The target is a Pontibacter protein that contains a secretion system C-terminal sorting domain, and the sequence used here may be just one domain of it.

Target sequence: MIYFSAAKQGKDVLLAWATAMEKDNTGFEVQVSEDGLSFRRLGFVGTQNGNTVLRQEYRYTDRENGKHGTRYYRLKQVDTDGGFEYFTTKAVSFGQVSGYSLKAYPNPFESEVSLELQADQPGRLNVQVLDAMGKVVYTKQYAVEQGLSLEQITLGQSLPKGIYFVRTEMNGTASNFKLLKK

Our starting point is a 70-residue minibinder: SLSEADRDLLIFYEGVRRNRLRSPAARELLIEMFADAIGIPYPTAKAIERADRERFDREVEEYVERLRAQ

Predicted starting complex, target first:
Amino acid sequence: MIYFSAAKQGKDVLLAWATAMEKDNTGFEVQVSEDGLSFRRLGFVGTQNGNTVLRQEYRYTDRENGKHGTRYYRLKQVDTDGGFEYFTTKAVSFGQVSGYSLKAYPNPFESEVSLELQADQPGRLNVQVLDAMGKVVYTKQYAVEQGLSLEQITLGQSLPKGIYFVRTEMNGTASNFKLLKK
Amino acid sequence: SLSEADRDLLIFYEGVRRNRLRSPAARELLIEMFADAIGIPYPTAKAIERADRERFDREVEEYVERLRAQ
Repeated sequence: MIYFSAAKQGKDVLLAWATAMEKDNTGFEVQVSEDGLSFRRLGFVGTQNGNTVLRQEYRYTDRENGKHGTRYYRLKQVDTDGGFEYFTTKAVSFGQVSGYSLKAYPNPFESEVSLELQADQPGRLNVQVLDAMGKVVYTKQYAVEQGLSLEQITLGQSLPKGIYFVRTEMNGTASNFKLLKK
Repeated sequence: SLSEADRDLLIFYEGVRRNRLRSPAARELLIEMFADAIGIPYPTAKAIERADRERFDREVEEYVERLRAQ
């Protein structure tokens, strides 16, 4: 198997996979689990050619209603003699979605704060810093790539000591946290 | 005993209330902090605020008053 992927499409999940070659293949049982341990049959995708040395591509869409939490998908390839093989499980999360995680340091800070960002997708990170009265004292947008990035915020020595709130937003997901200026 | 989210909401709300909420950024932060404190998704809280701002403001004030009474 060359690849197996699972991706959200609204409320549905598109499963896609490909084989480099197939021998005595009947098809693939698509299985789903809500706990990663107990799998049930979702459907079956028959092979177009059970013996081939050519790349074959397959798709299946999970259209079940009421998806929530994490759903786990795996394929069970079934051979003509009844033998079978499982492939690597893929997980898809519904409900609580975070497009990024972020650490800020040092806290307390004097004039500069480092933002360590782990992004699930590329995007534009919007950053606002507010004082305890709700006044915006910093605003900037950063273009970020998927994965780890580090951004430096310079707030300056002139800000009063005290509590500051940081609001961040990217790809429709938002978070906030508190920093202390010393 | 107050959670960290409750304490942060209380601190921010008092600061914003004294100076009257005028900034869009402060408004969005208030919505986020209230959502965090009461355990609902931010998009849900934003939709409630958009649909009936006056009701949303009453809900936040009532919640903050309950926090103060502890």

The site lies mostly on the target's β-strands, which present hydrophobic L130 and F165 among polar and charged residues such as Q128, R167, N176 and K178. Target loops add L37 and the stretch from A132 to V136. All the structures and binding outcomes that follow come from computation, not measurement. Each variant is made from the working design, meaning the best one so far, and is compared with it.

## Variant 1: E32D

Binder E32, in helix 3, lies against target R167, forms a salt bridge with it and hydrogen-bonds to N176. If we introduce E32D, what we see is tighter predicted binding.

D32 keeps the salt bridge and trades the hydrogen bond for close contact with target A174 and N176. Elsewhere, binder P41, Y42 and I48 meet target Y72, R167 and L37, respectively. Aspartate offers the same charge on a shorter arm, which may let the surfaces settle closer. We keep E32D.

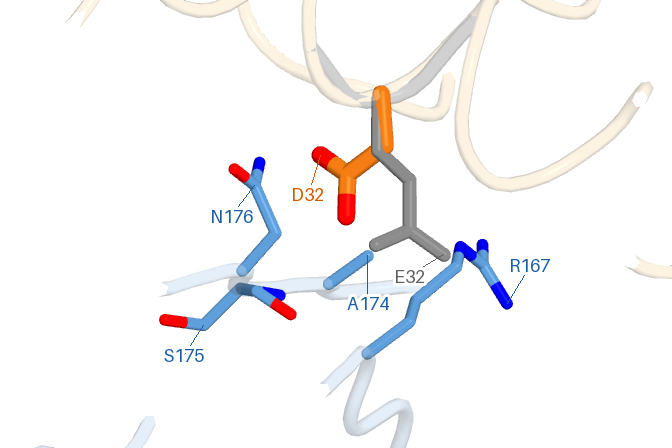
E32D near target R167, A174 and N176, with the old binder laid onto the new pose, the old side chain gray, the new one orange and target residues blue. Here and below, any dashes link polar atoms that lie close in one sampled model; a bond that most other predictions lack is treated as absent in the text.

## Variant 2: F34E

Binder F34, also in helix 3, rests against target L37. The F34E variant is predicted to engage the target far less strongly than the working design does.

No reliable bound arrangement emerges. A carboxylate is probably a poor partner for leucine, and losing the ring may also unsettle the binder's fold. F34 stays.

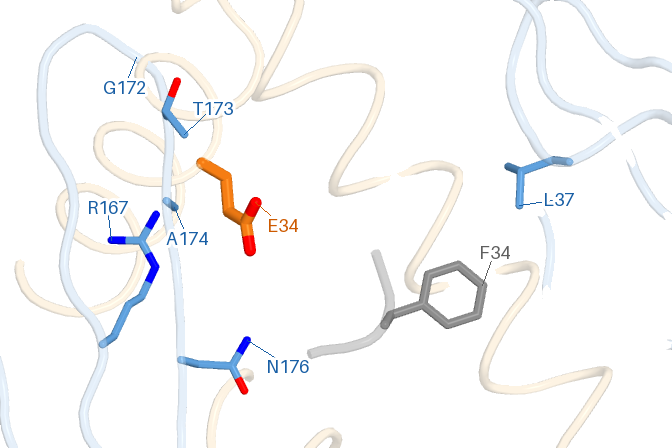
F34E laid onto the earlier pose, near target L37, R167 and A174.

## Variant 3: E28R

In the working design, E28 of helix 3 touches target R167 without forming a salt bridge. For the E28R variant, computed affinity rises.

R28 hydrogen-bonds to target Q128 and still lies against R167, although both arginines are positive. Binder Y42 also exchanges its contact with R167 for a hydrogen bond to target N176. The new bonds may outweigh the repulsion, so charge alone is an unreliable guide here. E28R joins the working design.

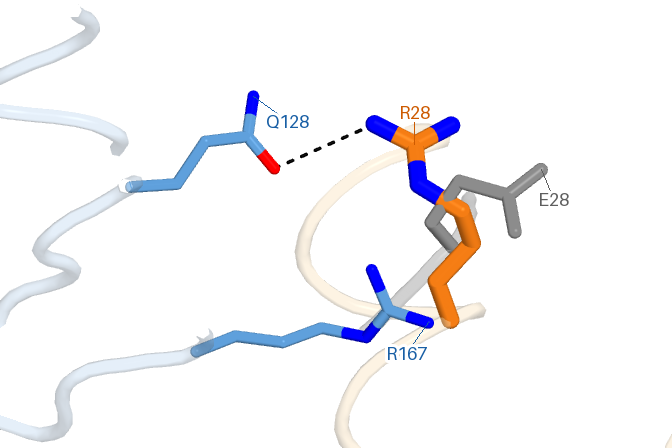
E28R with target Q128 and R167.

## Variant 4: P41M

Binder P41 sits in the loop before helix 4 and now touches target T70. P41M gives what is predicted to be a poorer binder than the working design.

M41 finds no lasting partner, the binder moves, and its I40 and Y42 lose contacts with the target. Proline restricts the backbone, so it plausibly holds this loop in a shape that positions its neighbours. We retain P41.

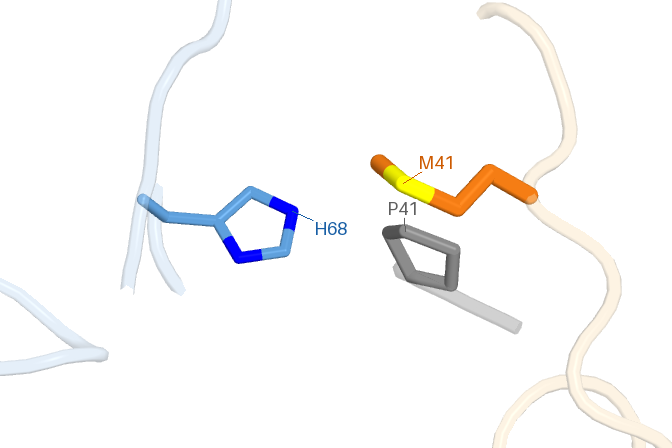
P41M near target H68, with the old binder laid onto the new pose.

## Variant 5: F12V

In binder helix 1, F12 contacts target G134 and F165. Introduced into the working design, F12V produces a large loss in modelled binding.

V12 still reaches F165 but not G134, and binder N19 parts from target M133. A new salt bridge from binder E4 to target K178 does not make up the difference. Valine is hydrophobic, but probably too small to replace the ring. F12 stays.

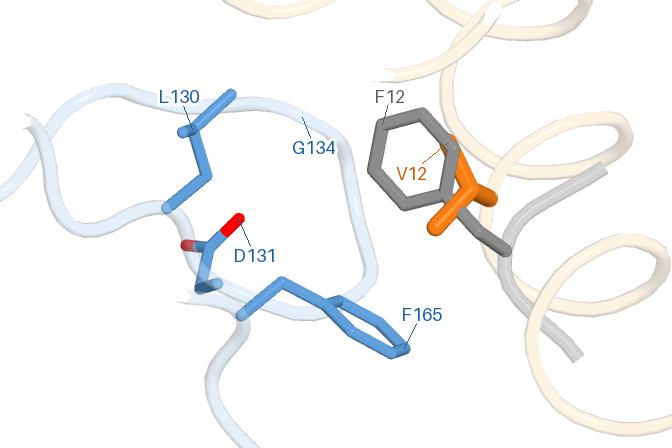
F12V with target L130, G134 and F165.

## Variant 6: L21F

Binder L21, in helix 2, leans against target K135. What L21F does, basically, is leave predicted binding about where it was.

F21 makes no persistent target contact, while polar contacts rearrange around binder D32 and Y42. The contact between this position and K135 therefore looks dispensable. With no clear gain, we keep L21.

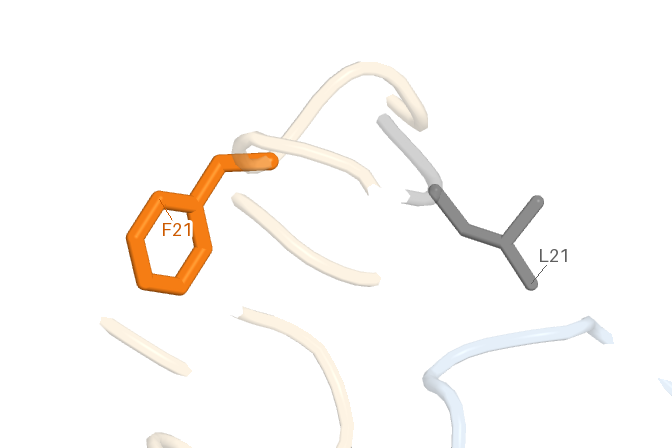
L21F with the old binder laid onto the new pose and no target residue near enough to draw.

## Variant 7: F12S

We return to binder F12 and its contacts with target G134 and F165. If we introduce F12S, what we see is much looser binding in the prediction.

The binder can no longer be placed with confidence. Serine is small and polar, so it presumably leaves the hydrophobic surface around F165 poorly covered. The mutation is dropped.

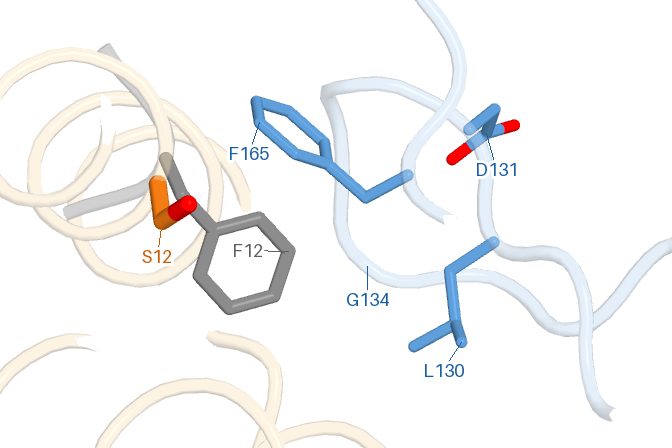
F12S laid onto the earlier pose, beside target L130, G134 and F165.

## Variant 8: L21G

This mutation removes the side chain of binder L21, which touches target K135. The L21G variant is expected to engage the target less strongly than the working design does.

G21 has no stable target contact, and the binder repositions, separating its I40 and P41 from target Y72 and T70. Since phenylalanine gives up K135 at no net cost, a likelier cause is that glycine loosens helix 2 through its flexibility or lack of bulk. L21 stays.

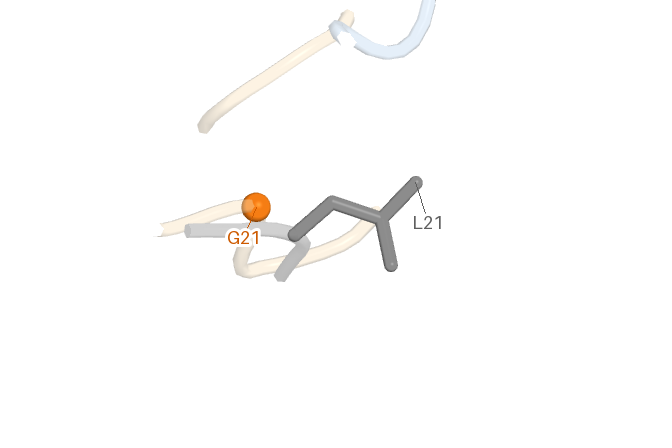
L21G with the old binder laid onto the new pose and no target residue within drawing range.

## Variant 9: L29D

Binder L29, in helix 3, nestles among target L130, F165, R167 and N176. For the L29D variant, predicted affinity falls steeply.

The model settles on no dependable complex. Although R167 offers an opposite charge, stripping water from a carboxylate beside L130 and F165 probably costs too much. We keep L29.

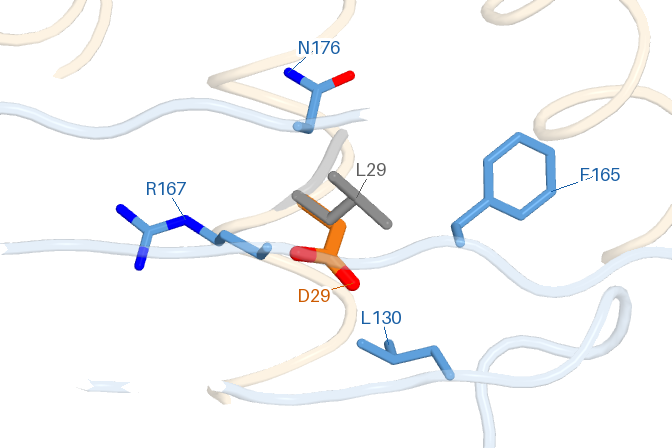
L29D laid onto the earlier pose, among target L130, F165, R167 and N176.

## Variant 10: F12W

Here binder F12, which lies against target G134 and F165, becomes tryptophan. F12W gives a binder predicted to be roughly on par with the working design.

W12 touches target A132 and F165. Binder V16 and R17 gain backbone hydrogen bonds to target A132 and M133, while binder N19 and A26 lose their contacts with that loop. Set beside valine and serine, this suggests that the position needs a large aromatic side chain, and that either ring serves. F12 remains.

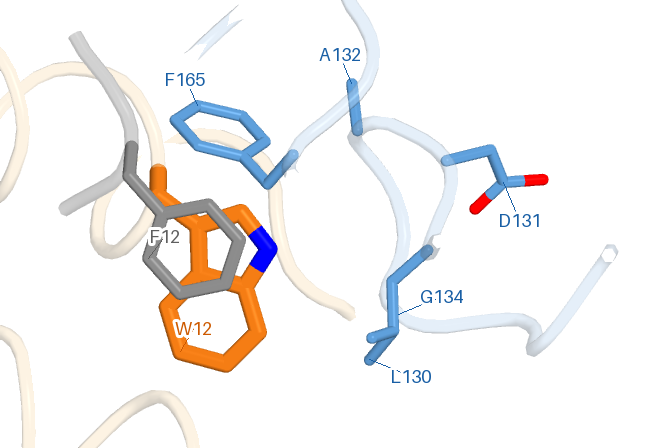
F12W with target A132, G134 and F165.

## Variant 11: L29I

Binder L29, in contact with target L130, F165, R167 and N176, is exchanged for its isomer. Introduced into the working design, L29I produces a large loss in computed binding.

There is no trustworthy placement from which to read contacts. With size and hydrophobicity nearly unchanged, shape is the likely issue: isoleucine branches next to the backbone, which may suit neither the site nor the helix. L29 stays.

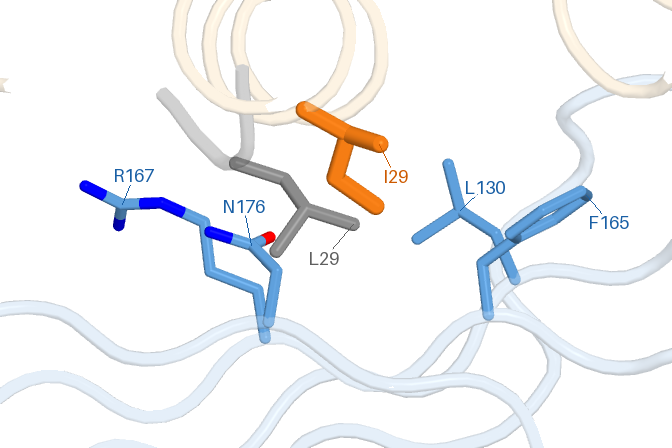
L29I with target L130, F165, R167 and N176.

## Variant 12: L29F

Now a ring replaces binder L29 amid the same target residues. What L29F does is sharply reduce predicted binding.

F29 reaches target Q128 and V166 as well as L130, F165 and R167, but leaves N176. Binder F12 and A26 both come away from target G134. The ring may wedge the surfaces apart, which again suggests a site fitted to leucine. We discard L29F.

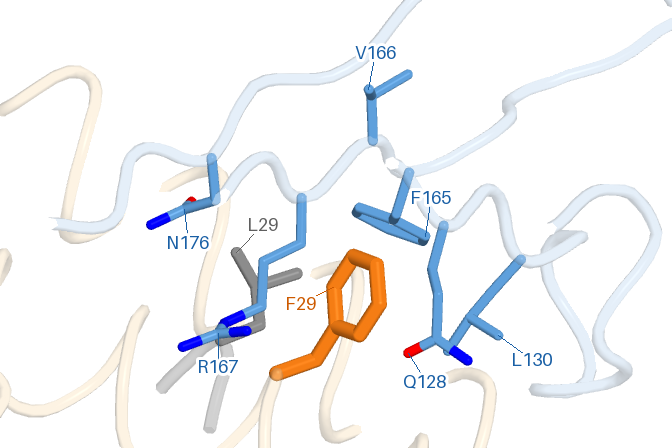
L29F with target Q128, L130, F165, V166 and R167.

## Variant 13: A26P

Binder A26, early in helix 3, touches target G134. If we introduce A26P, what we see is tighter modelled binding.

P26 rests on target L130. Binder V16 and R17 take over from N19 in contacting target M133, with R17 making a backbone-to-backbone hydrogen bond, although binder F12 leaves G134. Proline is often comfortable in a helix's first turn, and here it may stiffen the backbone while offering L130 a nonpolar ring. A26P is carried forward.

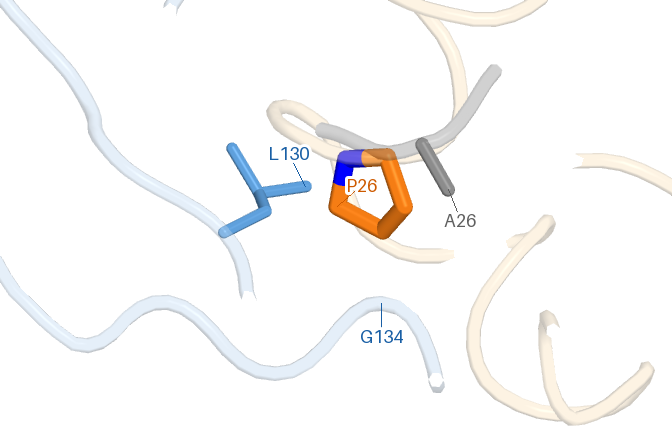
A26P with target L130 and G134.

## Variant 14: P41F

In the current working design, loop residue P41 lies against target Y72. The P41F variant is predicted to engage the target far less strongly.

The binder changes position, F41 only grazes target K8, and binder V16 and R17 let go of target M133. As with methionine, a larger hydrophobic group apparently cannot replace proline's compact, constrained shape. P41 stays.

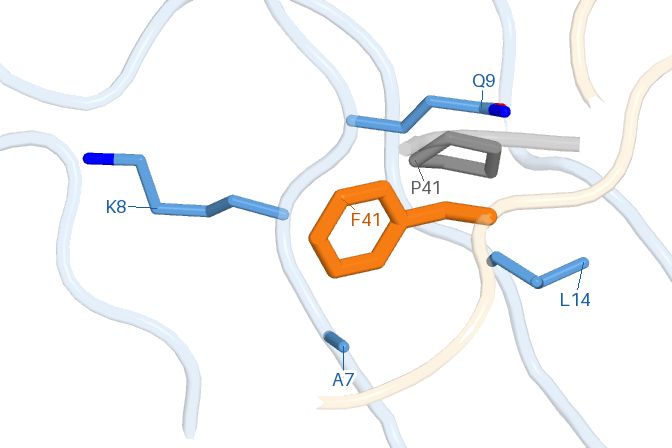
P41F near target A7, K8, Q9 and L14, with the old binder laid onto the new pose.

## Variant 15: R28V

Binder R28 now lies against the like-charged target R167, without its earlier hydrogen bond to Q128. For the R28V variant, computed affinity falls.

V28 still touches R167 and the repulsion is gone, so the contacts do not explain the loss. Arginine outperforms both glutamate and valine here, perhaps through its length or its strong preference for helices. We keep R28.

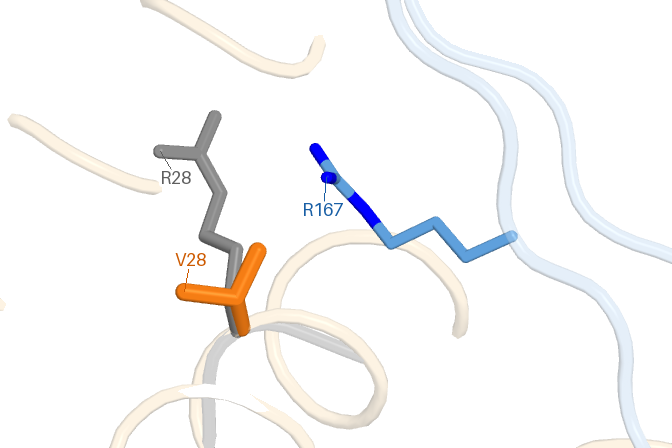
R28V beside target R167, with the old binder laid onto the new pose.

## The resulting design

The best design overall is A26P/E28R/E32D, which is predicted to bind far better than the starting minibinder and has a confidently modelled interface.

Final sequence: SLSEADRDLLIFYEGVRRNRLRSPAPRRLLIDMFADAIGIPYPTAKAIERADRERFDREVEEYVERLRAQ

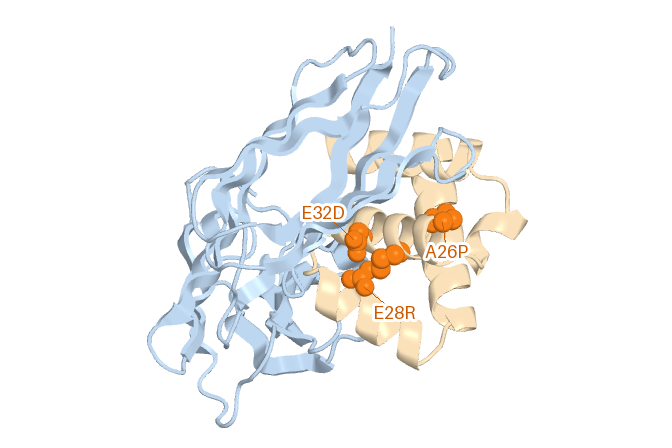
The whole final complex, with the target pale blue, the binder pale orange and the side chains of A26P/E28R/E32D as orange spheres.

## What this target wants

The predictions favor a closely fitted hydrophobic centre, where binder I11, F12, L29 and M33 cover target F165. Position 12 does best with a large aromatic ring, and position 29 prefers leucine to every replacement tried.

Around that centre, they favor a short acid at binder position 32 to pair with target R167, arginine at 28, and prolines at 26 and 41, against target L130 and Y72. Binder D8 also pairs with target K178, and binder D36 and Y42 hydrogen-bond to target N176, though no variant tests those positions, or I11 and M33.

On the same computed evidence, the binder should avoid small side chains at 12, glycine at 21 and valine at 28. It should also avoid an acid, β-branching or extra bulk at 29, an acid in place of F34, and large hydrophobic replacements for P41.